Designing a minibinder against a DUF3876 domain-containing protein

The target is a DUF3876 domain-containing protein from Bacteroidota, possibly just one domain of it: MTRKQDDNSEVNQSFTLLAIVGTWESLNLHPTVMIYQSKKKYLLSMLHVSDNGQAQPATYEIQKDNRYFIVEAFKRLYIGYDKVKDCLSISYYGDYLRN

The starting design is a helical minibinder of 71 residues: HLTLRERLKEEVKKAADQAKAEGEIERGDEIQRGANEDLDKIPESDPRELKRVAILGILRLIPVAIVAADN

The two are predicted to dock like this:
């Protein structure tokens, strides 16, 4: 067992999408993420910039899958938030701190 | 032979042009100007910081364009 608790109550807190609106800097050298609202939708924009300076933005609508918030990117990525640390997490990309 | 700073300014301009095309002319100009000023402060020997500043500018412009297009 890799974790003590399956409910993950100390780490996996219930949160609103409004709570994670903002600009988020990666702790793992990944590009910056911005989460924002447009009308009734919450969107996540991520910007890949190549070594020669070409920008490739990607914008995803955040959706709810059961108890989880997700984006459908190259694969289904799960969004987590630690309210105590104010730390965002995204599958494959890791952890982010609010800018 | 464009420098990294010059290439990043081109990408900022593209994002600003999209926001202006949706009607956010002053906001697009303001964010572009700020990003270009910040880029001018960073030496070419620091490509990570050049990219970081440009990413922040472009990521500010993307929501402006999307929100404006939704209106």
């Amino acid at each position: 067992m890799t974790r003590k608790q399956d409910d993950n109550s100390e780490v996996n807190q219930s949160f609103t999408l409004l709570a994670i609106v903002g600009t988020w800097e990666s702790l793992n050298l990944h590009p910056t993420v911005m989460i924002y609202q447009s009308k009734k939708k919450y969107l996540l924009s991520m910007l890949h910039v190549s070594d020669n300076g070409q920008a490739q933005p990607a914008t995803y609508e955040i959706q709810k899958d059961n108890r989880y918030f997700i984006v459908e990117a190259f694969k289904r990525l799960y969004i987590g938030y630690d309210k105590v640390k104010d730390c965002l997490s995204i599958s494959y990309y890791g952890d982010y701190l609010r800018n | 032979h464009l420098t990294l700073r010059e290439r990043l300014k081109e990408e900022v301009k593209k994002a600003a042009d999209q926001a202006k095309a949706e009607g956010e002319i002053e906001r697009g100009d303001e964010i572009q100007r700020g990003a270009n000023e910040d880029l001018d402060k960073i030496p070419e020997s620091d490509p990570r910081e050049l990219k970081r500043v440009a990413i922040l500018g472009i990521l500010r412009l993307i929501p402006v364009a999307i929100v404006a297009a939704d209106n």

The site lies mostly on the target's beta strands. The binder's third helix runs across them, from target Val49 and Asp51, over Leu47, Met34 and Tyr36, to Ser38. Its first helix meets target Gly53, Gln54 and Ala55. All structures and binding effects described here are computed, and none comes from a laboratory measurement.

Q: Binder Ile55, in the third helix, rests against target Leu47 and Val49. What does Ile55Thr do?

A: It is expected to help, and the substitution is kept. Threonine stays against Leu47 but loses Val49. A smaller, more polar side chain may sit more comfortably here, though the contacts alone do not explain the gain.

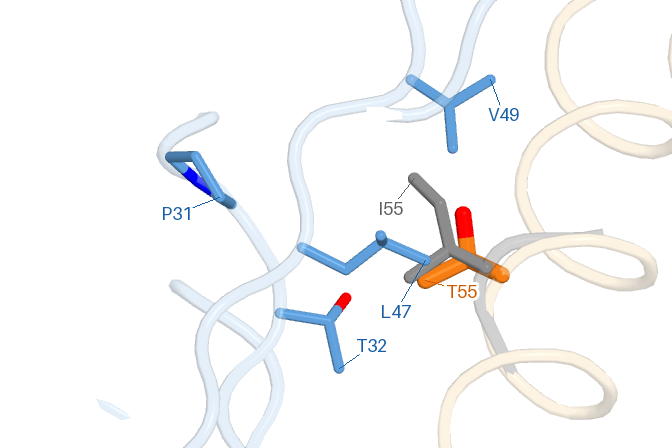
Ile55Thr, with the old side chain in gray, the new one in orange, and target Pro31, Thr32, Leu47 and Val49 in blue. In every panel, a dashed line is a polar contact in that particular model; the text counts only contacts that most of the models share.

Q: Further along that helix, binder Pro63 touches target Met34 and Tyr36. How does Pro63Ala fare?

A: Alanine is expected to help, making this mutant the best design so far. Ala63 touches only Tyr36, which binder Val67 now reaches too. A small residue that suits a helix may let this stretch settle against the aromatic ring.

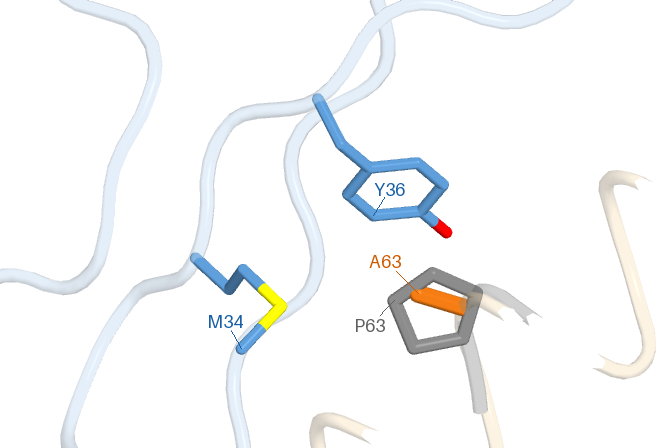
Pro63Ala beside target Met34 and Tyr36.

Q: Binder Gly28, in the second helix, has no lasting contact with the target. Does Gly28Ala matter?

A: Little change is expected, so glycine stays. Alanine makes no lasting contact either, and its greater preference for helices brings no evident benefit.

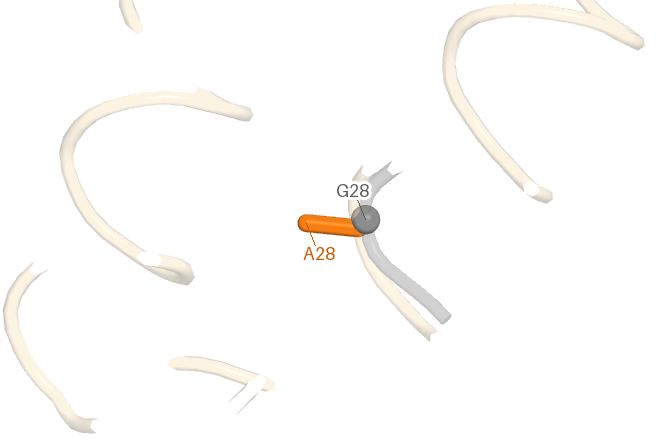
Gly28Ala, with no target residue near enough to draw.

Q: Binder Val67, late in the third helix, lies against target Tyr36 and Ser38. What follows from Val67Glu?

A: The substitution is expected to hurt and is dropped. Glutamate loses Tyr36 and only grazes Ser38. A charged, flexible side chain probably covers the ring less well than compact, nonpolar valine.

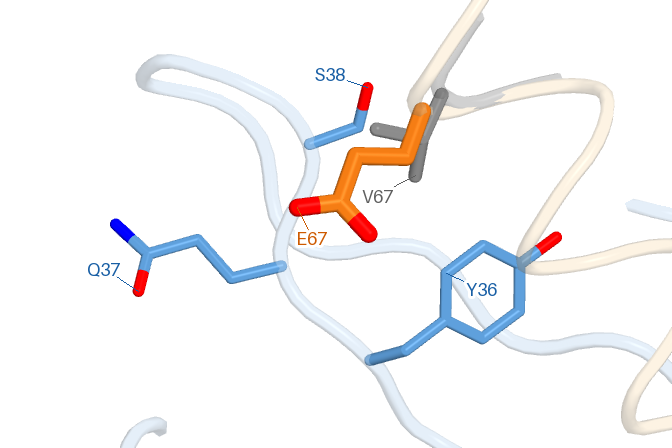
Val67Glu near target Tyr36, Gln37 and Ser38.

Q: Early in the third helix, binder Lys51 touches target Val49 and forms a salt bridge with target Asp51. What about Lys51Arg?

A: The prediction is about the same, and lysine remains. Arginine preserves both interactions, plausibly because it also offers a long chain with a positive tip.

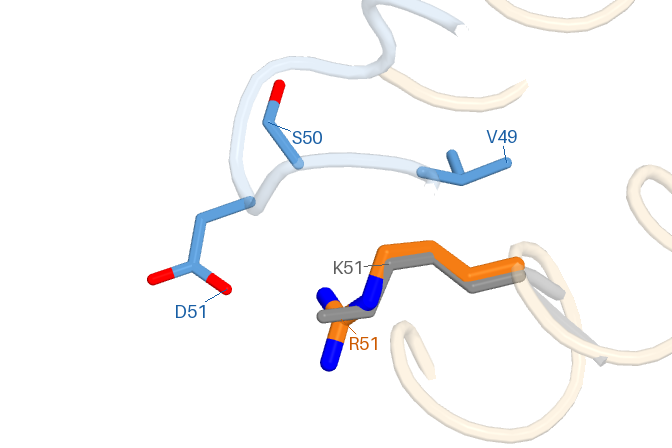
Lys51Arg beside target Val49, Ser50 and Asp51.

Q: Binder Arg60, midway along the third helix, just brushes target Met34. What does Arg60Lys change?

A: It is expected neither to help nor to hurt, and is set aside. Lysine brushes Met34 just as lightly, suggesting that neither side chain contributes much.

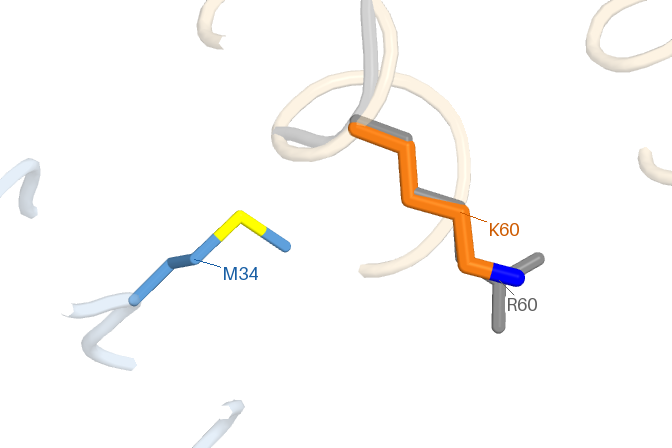
Arg60Lys next to target Met34.

Q: Arg60Gln removes the charge from that same binder residue at the edge of target Met34. How does it compare?

A: Again no real difference is expected, and arginine stays. Glutamine's contact with Met34 is equally faint, so positive charge seems dispensable here.

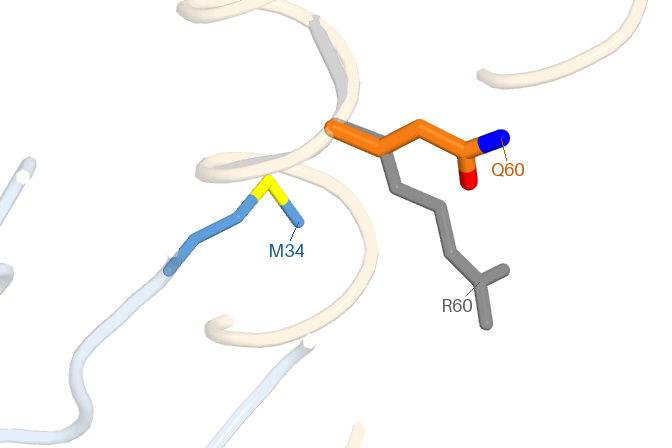
Arg60Gln next to target Met34.

Q: Binder Leu59, in the third helix, sits among target Thr32, Met34, Ser45 and Leu47. What happens with Leu59Val?

A: The mutant is predicted to do about as well and is not adopted. The shorter valine keeps Met34 and Leu47 but loses Thr32 and Ser45. Meanwhile binder Glu11 gains a hydrogen bond to the backbone of target Ala55, binder Ile58 reaches that alanine, and binder Ala63 meets Met34. These gains may offset the losses.

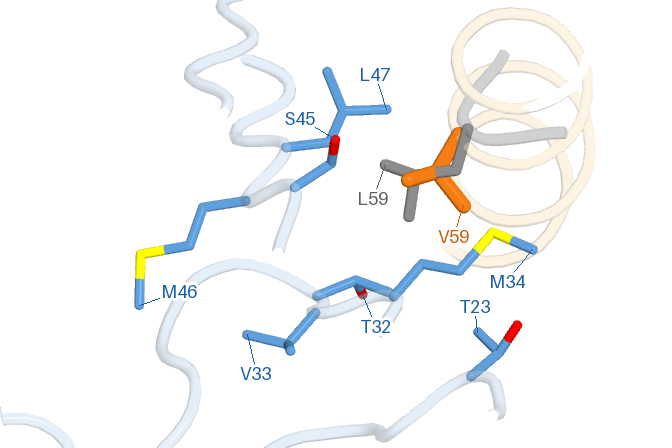
Leu59Val among target residues including Thr32, Met34, Ser45 and Leu47.

Q: Binder Lys51 still lies against target Val49 and pairs with target Asp51. How does Lys51His fare?

A: Histidine is expected to hurt, so lysine is retained. It touches both residues without forming a salt bridge, while binder Glu11 gains a hydrogen bond to the backbone of target Ala55. Being shorter and mostly uncharged, histidine probably complements this acidic spot less well than lysine or arginine.

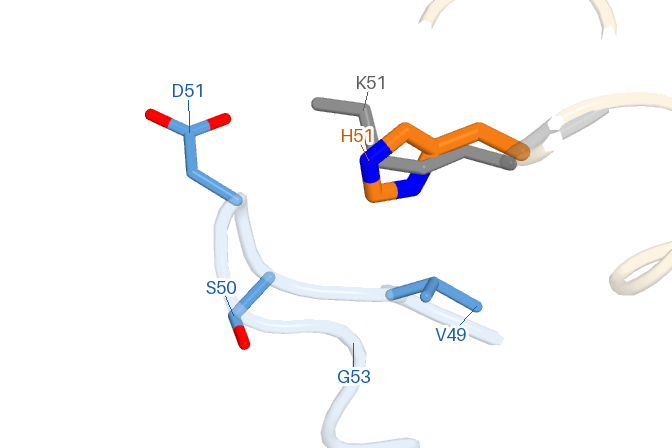
Lys51His with target Val49, Ser50, Asp51 and Gly53.

Q: In the first helix, binder Arg7 skims target Asn52 and Gly53. What comes of Arg7Lys?

A: The expected effect is neutral, leaving arginine in place. Lysine settles against Gly53, but this peripheral contact apparently adds little.

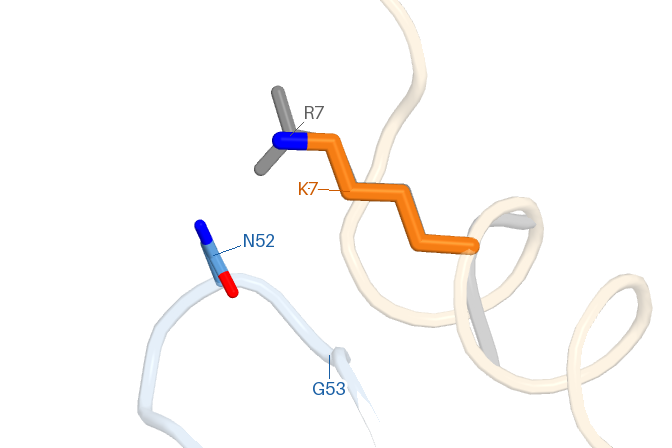
Arg7Lys near target Asn52 and Gly53.

Q: A turn further on, binder Glu11 lies against target Gln54 and Ala55. What does Glu11Gln do?

A: No clear change is expected, and glutamate stays. Glutamine keeps those contacts and adds hydrogen bonds to Gln54 and the Ala55 backbone. Such bonds may only replace ones otherwise made with water.

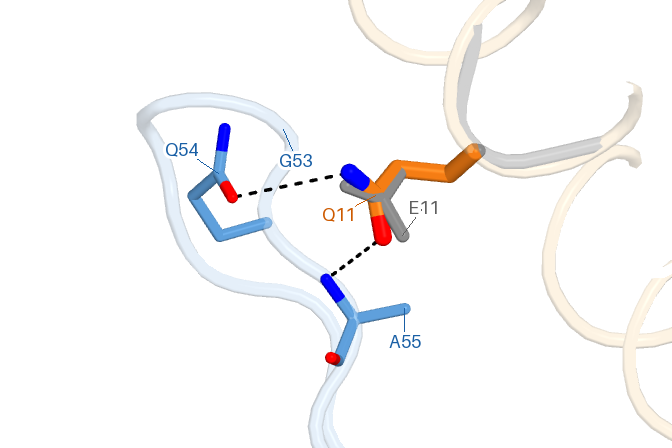
Glu11Gln beside target Gly53, Gln54 and Ala55.

Q: Back in the third helix, binder Arg60 makes only glancing contact with target Met34. What about Arg60Pro?

A: Proline is expected to help, and it joins Thr55 and Ala63 in the best design so far. It rests against Met34, which binder Ala63 now touches too. Proline often disrupts helices, but here its compact ring may give methionine a nonpolar partner that arginine, lysine and glutamine do not.

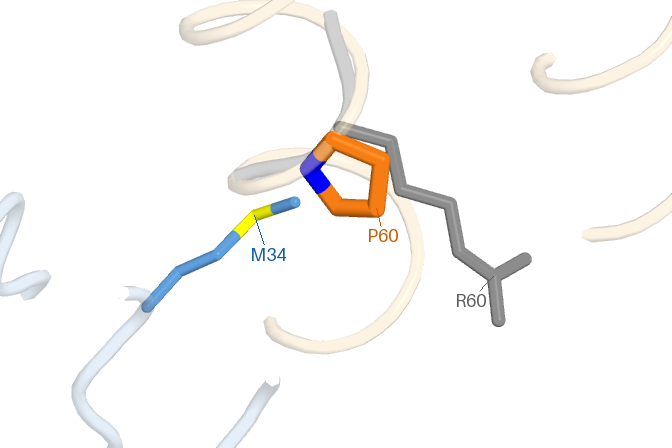
Arg60Pro next to target Met34.

Q: At the end of the third helix, binder Asp70 forms a hydrogen bond with target Ser38 and a salt bridge with target Lys41. How does Asp70Phe compare?

A: It is expected to hurt badly and is discarded. The mutant cannot be placed reliably on the target, so its contacts are unknown. Phenylalanine can make neither of aspartate's polar interactions, which is a likely cause.

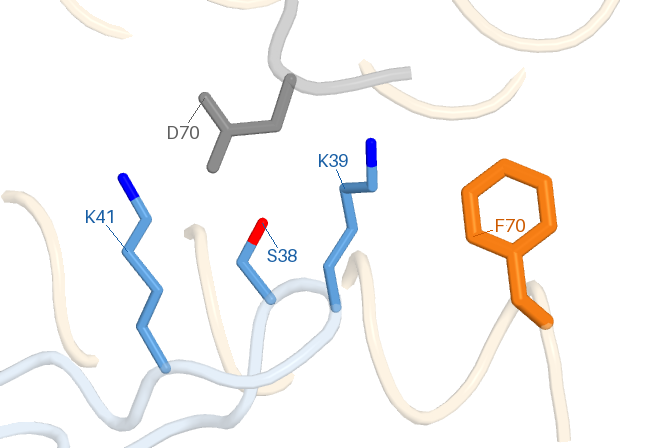
Asp70Phe laid onto the earlier design's pose, with target Ser38, Lys39 and Lys41.

Q: With Pro60 in place, binder Lys51 still meets target Val49 and bridges to target Asp51. What does Lys51Arg do in this setting?

A: The prediction hardly moves, and lysine stays. Arginine keeps Val49 but this time lacks the salt bridge. A long, positive side chain may therefore matter more than that exact pairing.

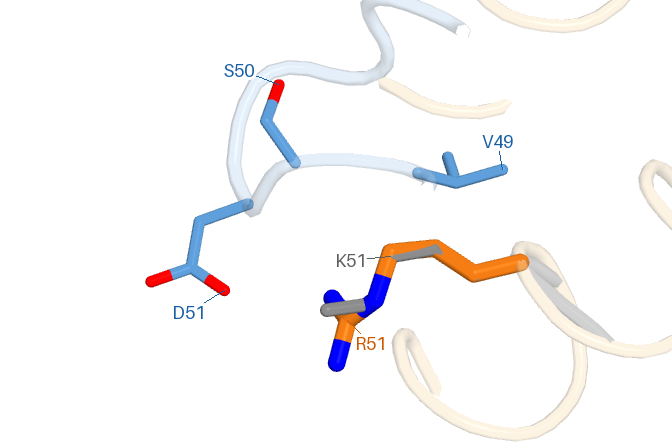
Lys51Arg with target Val49, Ser50 and Asp51.

Q: Binder Glu11 now touches target Gln54 and Ala55 and has a hydrogen bond to the latter's backbone. How does Glu11Gln fare here?

A: It is expected to make little difference and is not carried forward. Glutamine reproduces the same contacts, which suggests that they need no negative charge.

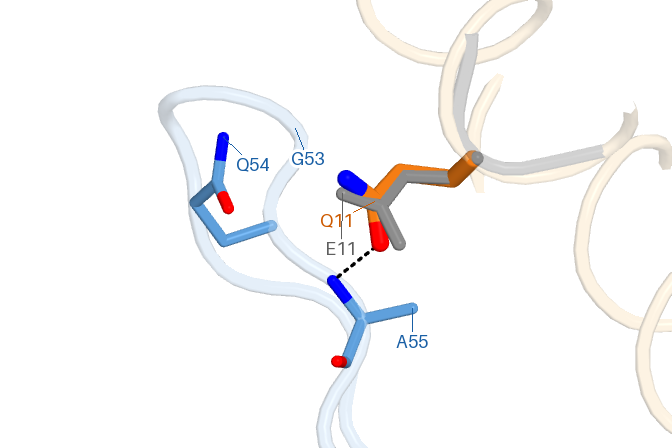
Glu11Gln with target Gly53, Gln54 and Ala55.

Q: Binder Leu8, in the first helix, lies over target Gly53. What follows from Leu8His?

A: This substitution is expected to hurt greatly, so leucine remains. Histidine finds no stable contact and the binder shifts. Binder Glu11 no longer rests against target Gln54 and Ala55, and binder Lys51 loses its salt bridge to target Asp51. Leucine's nonpolar bulk may be what holds this end of the interface in position.

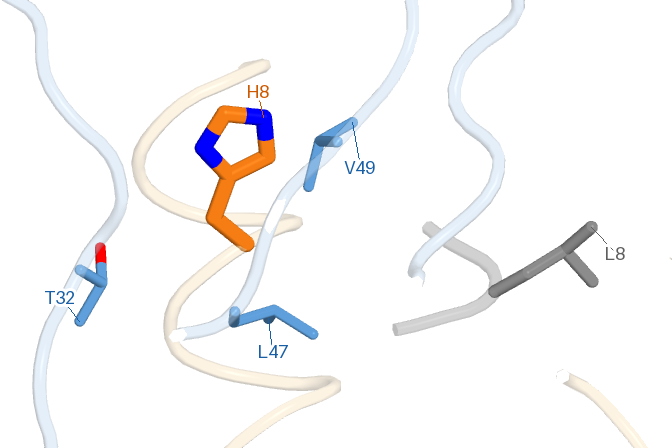
Leu8His, with the old binder laid onto the new pose and target Thr32, Leu47 and Val49 drawn.

The best design overall carries Ile55Thr, Arg60Pro and Pro63Ala, has a confidently modelled interface, and is predicted to be far better than the start: HLTLRERLKEEVKKAADQAKAEGEIERGDEIQRGANEDLDKIPESDPRELKRVATLGILPLIAVAIVAADN

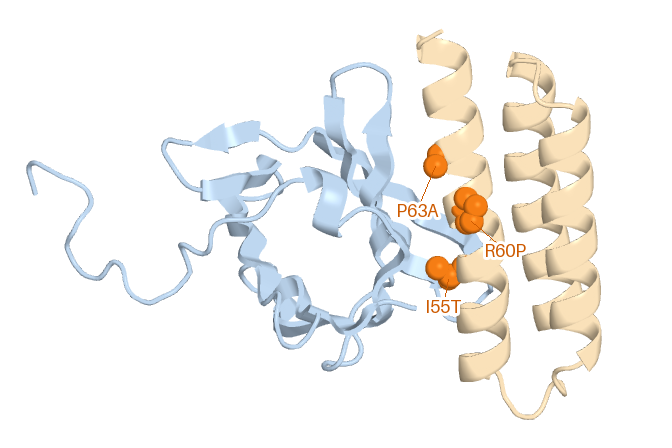
The final complex, with the target in pale blue, the binder in pale orange and the substituted side chains as orange spheres.

For this target, the predictions favor a helix with a largely nonpolar middle laid across the strands. Binder Thr55, Ile58 and Leu59 cover target Leu47, while binder Ile62 and Ile66 meet target Pro57 and Thr59, respectively. Compact side chains do well along this face: threonine at binder position 55, and proline at 60, alanine at 63 and valine at 67 around target Met34 and Tyr36. Binder position 59 accepts leucine or valine.

At the ends of that helix, the predictions favor complementary charge, with lysine or arginine at binder position 51 near target Asp51, and aspartate at 70 near target Ser38 and Lys41. Binder Arg52 also pairs with target Glu25 in the final model, though no mutant tests it. In the binder's first helix, leucine is favored at 8, and either glutamate or glutamine serves at 11. The substitutions to avoid are histidine at 51, glutamate at 67 and, above all, histidine at 8 and phenylalanine at 70.